An asparagine near the end of a short helix was the most distinctive residue of the site, offering hydrogen bonds beside a patch of leucine and valine. It belonged to the target, a BED-type domain-containing protein from Rhizophagus irregularis, which was paired with a 93-residue helical minibinder. Every structure and binding outcome here was predicted by computer, not measured.

Target: MTSNFDSEKNKNRGGRPLSSIWKDITRRSHVGSGKYQATCKYCNFFWSRGDVSKLEEHLANHCSEAPASVVRRYLSKVLE

Starting binder: QQAREAKLRKKYEKEIEEFASAFKKLKRSIKKLPEGEQEKYNKKIKNARKSFAKNIKNPNLTASQLEIKIFRLEILREFLEKYQEKIEAILAQ

Predicted starting complex, target first:
Amino acid sequence: MTSNFDSEKNKNRGGRPLSSIWKDITRRSHVGSGKYQATCKYCNFFWSRGDVSKLEEHLANHCSEAPASVVRRYLSKVLE
Amino acid sequence: QQAREAKLRKKYEKEIEEFASAFKKLKRSIKKLPEGEQEKYNKKIKNARKSFAKNIKNPNLTASQLEIKIFRLEILREFLEKYQEKIEAILAQ
């Protein structure tokens, strides 16, 4: 869970930030250890055990259908 | 159709060469920084190299696949050029 406002503690003492990844990836069942069944909203690729970093990598480097703005966002994030 | 694909393939190969050239230049510039700064920038460009490697696979790409990989390579080169500018500014001080 969480990538953009990752559970990396930076500001949310009273609550957890929601990850922006779930705007681009459909989150399905939690399968333990911070992993989810998930589907890319753009190319429909399915993960049976996806974690946030794997999902981000997909949008940055592998997805054939994500819009240019989405690719730029996630590629920039991976390059941080 | 074949002409369009040939143009895209040429552009894709040019972007690969442009990234490699920019990456080599950036590595040389990083070596001129104080050692503490070198590690910082080497770490940042390592991720760009990894993404580059993932985007230069297999030349049996369709025109649509070529377009998106060209776009990703352009972003990667832009990222290296941004750091090149930062380092040149530091070295000019």
């Amino acid at each position: 869970m969480t990538s953009n406002f990752d559970s990396e503690k930076n500001k949310n003492r009273g609550g957890r930030p929601l990850s922006s990844i779930w705007k681009d990836i459909t989150r399905r069942s939690h399968v333990g250890s911070g992993k989810y069944q998930a589907t890319c909203k753009y190319c429909n690729f399915f993960w049976s055990r996806g974690d946030v970093s794997k999902l981000e990598e997909h949008l940055a480097n592998h997805c054939s259908e994500a819009p240019a703005s989405v690719v730029r966002r996630y590629l920039s994030k991976v390059l941080e | 159709q074949q002409a369009r694909e040939a143009k895209l393939r040429k552009k894709y190969e040019k972007e690969i060469e442009e990234f490699a050239s920019a990456f080599k230049k950036l590595k040389r510039s990083i070596k001129k920084l104080p050692e503490g700064e070198q590690e910082k920038y080497n770490k940042k460009i390592k991720n760009a190299r990894k993404s580059f490697a993932k985007n230069i696979k297999n030349p049996n790409l369709t025109a649509s696949q070529l377009e998106i990989k060209i776009f990703r390579l352009e972003i990667l080169r832009e990222f290296l050029e941004k750091y090149q500018e930062k380092i040149e500014a530091i070295l000019a001080q």

The binder's second helix met that asparagine, N61, while its third lay across target A68, V71, L75 and L79. Both chains had an R72. Mutations always refer to the binder, and each design was made from the best so far, called the working design.

## Design 1

F71Y, I75A and F79Y, compared with the starting binder, were predicted to produce far looser binding. Binder F71 had rested on target A68 and V71, I75 on target R72 and L75, and F79 on L79. Adding hydroxyls and removing bulk may have spoiled this nonpolar face, since no reliable pose emerged.

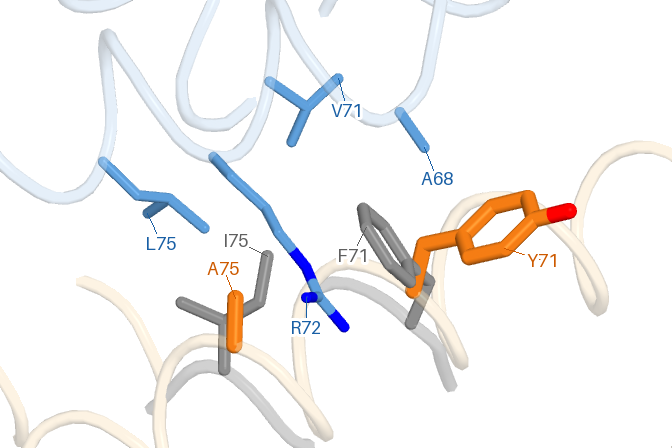
F71Y and I75A near target A68, V71, R72 and L75, with old side chains gray, new ones orange and target residues blue. These views use one predicted model apiece and draw its polar contacts as dashes; only those that persist from model to model count as bonds in the text.

## Design 2

I68M was expected to strengthen the complex. Isoleucine had packed against target S64, whereas methionine brushed C63, S64, A66 and V71, its flexible chain perhaps following the loop better. Binder R72 also traded a backbone hydrogen bond with target N61 for one with L59. This became the working design.

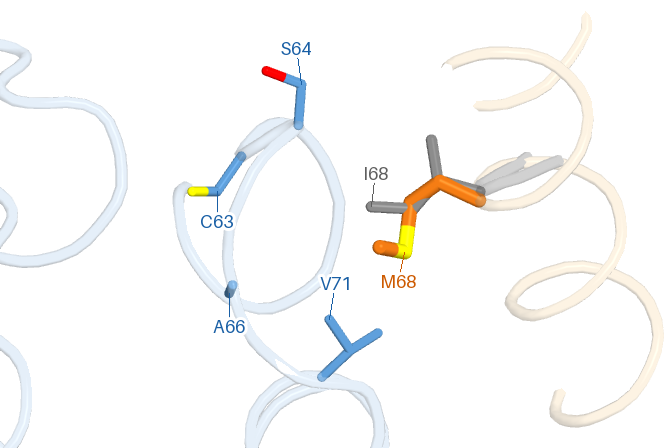
I68M beside target C63, S64, A66 and V71.

## Design 3

The N55L, F71L, R72V and F79D variant was a much weaker predicted binder. It could not be placed with confidence. Binder N55 had hydrogen-bonded to target N61, and binder R72 to the backbone of L59, A60 and C63, which leucine and valine side chains cannot do. F79D also put a charge where a ring had covered target L79.

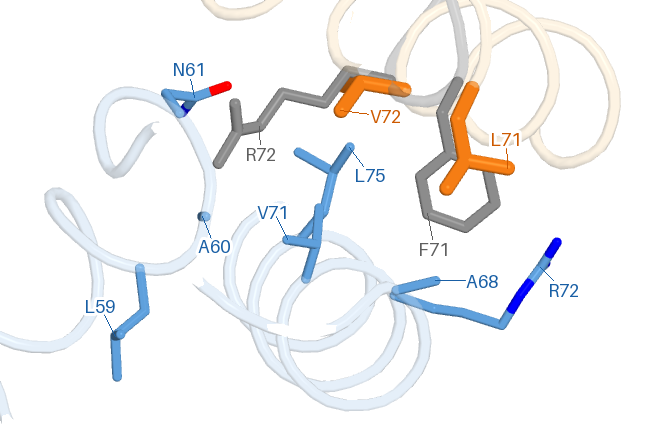
R72V and F71L, laid onto the earlier pose, near target L59, A60, N61, A68 and V71.

## Design 4

F71L, R72F, I75Q and L76I seemed to diminish modelled affinity sharply. No dependable pose remained. Phenylalanine offered bulk without arginine's hydrogen-bond donors, and glutamine brought polarity to a position resting on target L75, though neither mutation was tested alone.

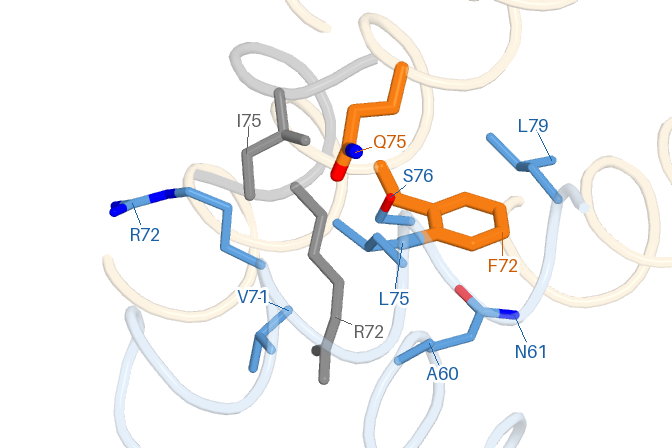
R72F and I75Q near target A60, N61, V71, R72 and L75.

## Design 5

The predicted binding call for R72A, E78L, F79Y and K82Q was a large loss. The pose was again uncertain. Besides truncating the binder's arginine, these mutations removed the charges that had paired binder E78 with target R72 and binder K82 with target E80.

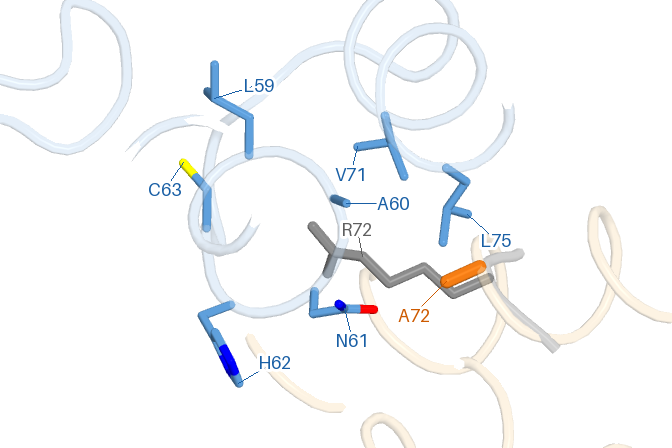
R72A facing target L59, A60, N61, C63, V71 and L75.

## Design 6

A6L, K25R, K27E and M68I were predicted to loosen binding. The first three lay on the first helix and made no steady target contact. Isoleucine at 68 returned to packing on target S64, and binder R72 lost its bond to L59. This mirrored design 2, making the reversion the likeliest cause.

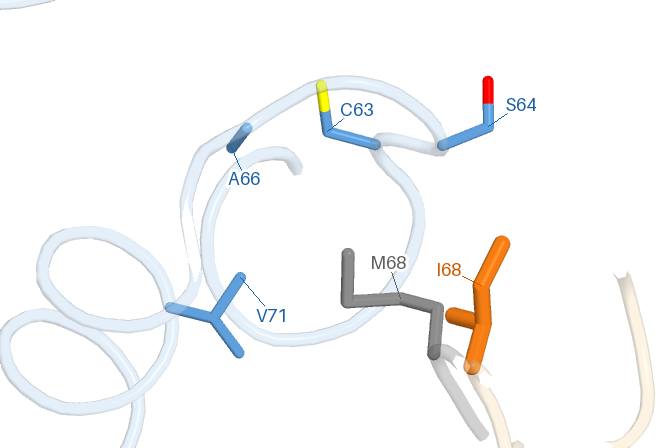
M68I beside target C63, S64, A66 and V71.

## Design 7

S51K, K54M, I75L and F79L were expected to weaken the complex greatly. Although binder R72 was retained, no convincing pose formed. Binder S51 had hydrogen-bonded to target N61, and K54 had paired with E57. A long lysine at 51 may have crowded the site, but the reshaped side chains facing target L75 and L79 could also have contributed.

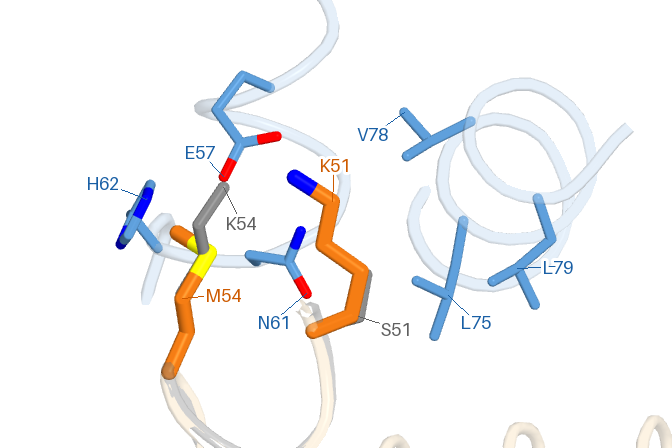
S51K and K54M, laid onto the earlier pose, near target E57, N61 and H62.

## Design 8

The S51I, K69E, R72I and L76M variant was a weaker predicted binder. Isoleucine at 72 still packed on target N61 and L75 but made no backbone bonds, and I51 only grazed N61, to which serine had bonded. Binder K54 lost its salt bridge to E57, E69 made no steady contact, and M76 held L79 but not L75. The lost polar contacts probably outweighed a bond gained between binder N47 and the target V78 backbone.

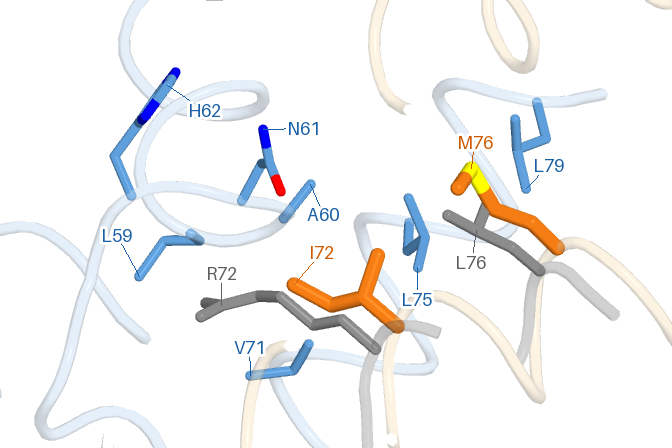
R72I and L76M near target A60, N61, V71, L75 and L79.

## Design 9

Y12H, L76M and K82H seemed to enhance modelled affinity. The contacts did not explain why: position 12 stayed off the interface, M76 packed on target L75 but no longer L79, and H82 gave up the salt bridge to E80. Binder R72 also lost its bond to L59. All three mutations were carried forward.

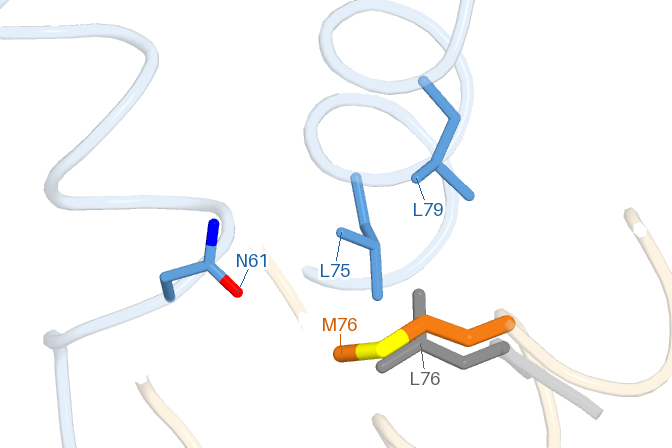
L76M near target N61, L75 and L79.

## Design 10

For A48Y, K50R, I75T and Y83E, the predicted binding call was a gain. Tyrosine packed against target L79, which alanine had scarcely reached. Threonine kept isoleucine's contacts with target R72 and L75, while binder F79 gained packing on target R72, L75 and S76. R50 and E83 made no steady contact. Fuller coverage of this helix plausibly helped, and all four entered the working design.

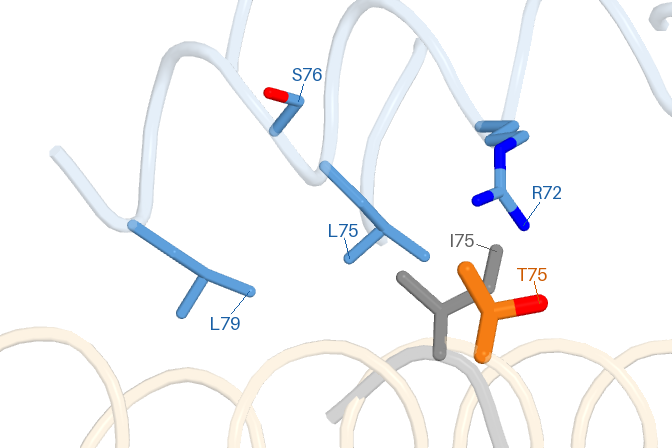
I75T near target R72, L75, S76 and L79.

## Design 11

E37D was predicted to produce equivalent binding. Neither acid contacted the target steadily. A salt bridge appeared between binder R50 and target E57 without evident benefit, and the mutation was not kept.

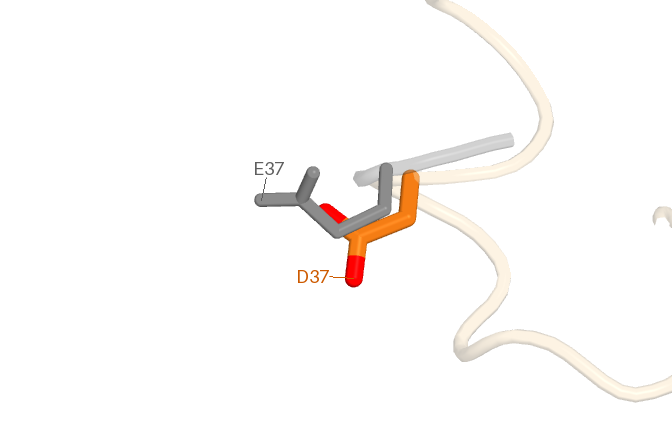
E37D, with no target residue close enough to be drawn.

## Design 12

E78D was expected to leave the complex about as strong as before. The shorter aspartate still paired with target R72, suggesting that charge mattered more than reach. The working design retained glutamate.

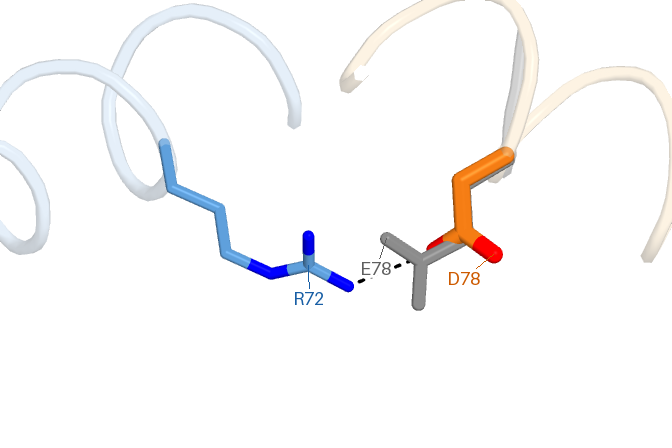
E78D opposite target R72.

## Design 13

The E15A, K54I, N55Q and N60G variant was a stronger predicted binder. Glutamine, longer than asparagine, kept the hydrogen bond to target N61 and also reached its backbone. I54 packed on N61 and H62, while binder R50 took over the salt bridge to E57. Binder R72 regained its bond to L59, though N47 lost contact with L79 and E80. Positions 15 and 60 stayed off the interface. A closer grip around N61 was a plausible explanation, and all four were adopted.

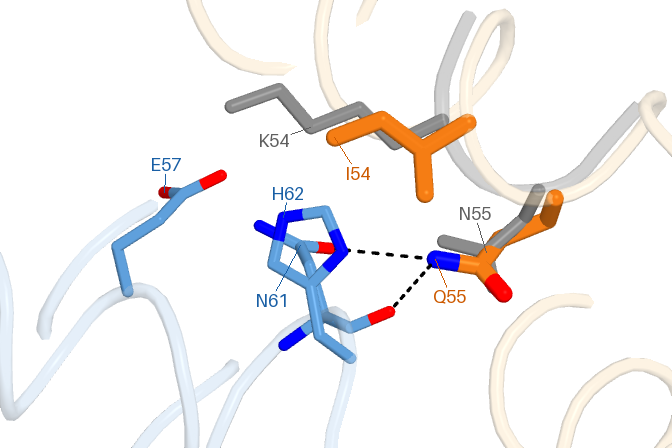
K54I and N55Q near target E57, N61 and H62.

## Design 14

E17A, I54V, P59E and F71A seemed to leave modelled affinity intact. Valine preserved the packing on target N61 and H62, and positions 17 and 59 made no steady contact. Alanine abandoned the ring's contacts with target A68 and V71, so F71 appeared dispensable in this setting. None was carried forward.

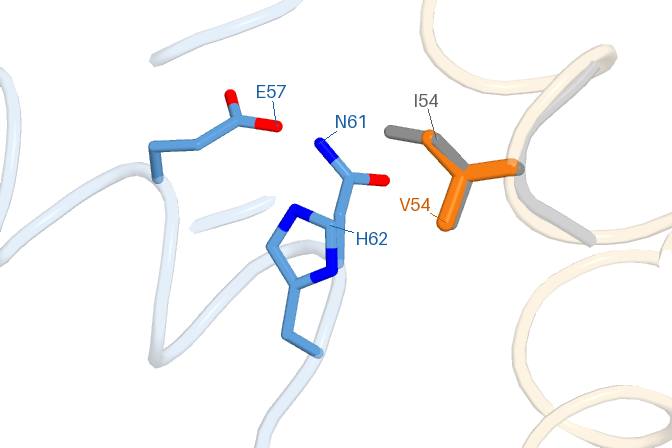
I54V near target E57, N61 and H62.

## Design 15

The predicted binding call for Y48H, S51V, Q55V and E78V was a large loss. H48 still packed on target L79, now joined by V51. However, valines at 51 and 55 could not hydrogen-bond to N61, and the valine at 78 could not pair with target R72. Binder M68 and M76 also slipped off target S64 and L75. Nonpolar side chains apparently could not substitute for these polar contacts. The working design was unchanged.

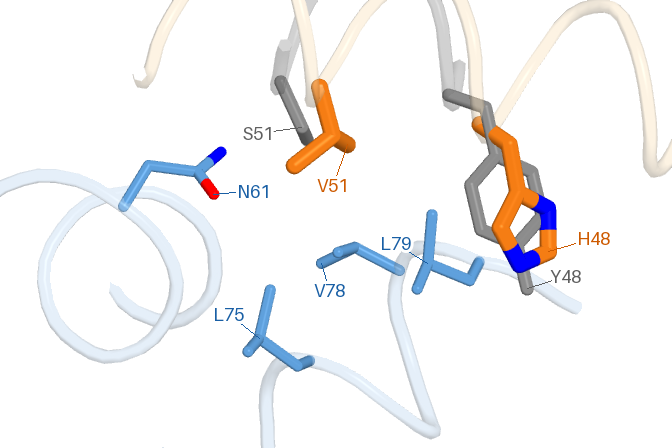
S51V and Y48H near target N61, L75, V78 and L79.

## Design 16

R50F, F71A, R72L and E78G were predicted to produce far looser binding. No trustworthy pose was found. Since F71A had been tolerated in design 14, the likelier causes were the loss of binder R72's backbone bonds and of the charges facing target E57 and R72.

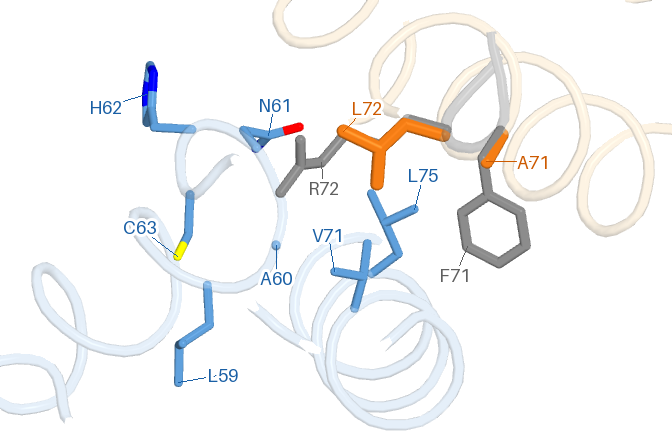
R72L and F71A, laid onto the earlier pose, near target L59, A60, N61, C63 and V71.

## What the predictions favored

Design 13 was the best overall, with a confidently modelled interface and far stronger predicted binding than the start.

Final binder: QQAREAKLRKKHEKAIEEFASAFKKLKRSIKKLPEGEQEKYNKKIKNYRRSFAIQIKNPGLTASQLEMKIFRLETMREFLEHEQEKIEAILAQ

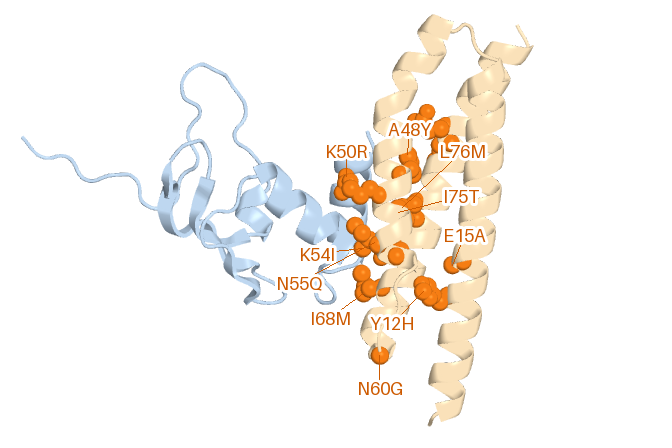
The final complex, target pale blue and binder pale orange, with side chains that differ from the start as orange spheres.

The predictions favored a polar core flanked by packing. Arginine at binder 72 bonded to the backbone of target L59, A60 and C63, and every design replacing it fared worse, although always alongside other mutations. Target N61 was best served by serine at 51, glutamine at 55 and a branched nonpolar residue at 54. An acid at 78 suited target R72, and arginine at 50 complemented E57.

Around this core, methionine was preferred to isoleucine at 68, the only gain traced to a single mutation. Y48, T75, M76 and F79 together covered the target's L75 and L79 patch, while the ring at 71 appeared optional. The predictions argued against nonpolar replacements at 51, 55, 72 and 78, and against replacing F79, a change seen only in designs that lost their pose.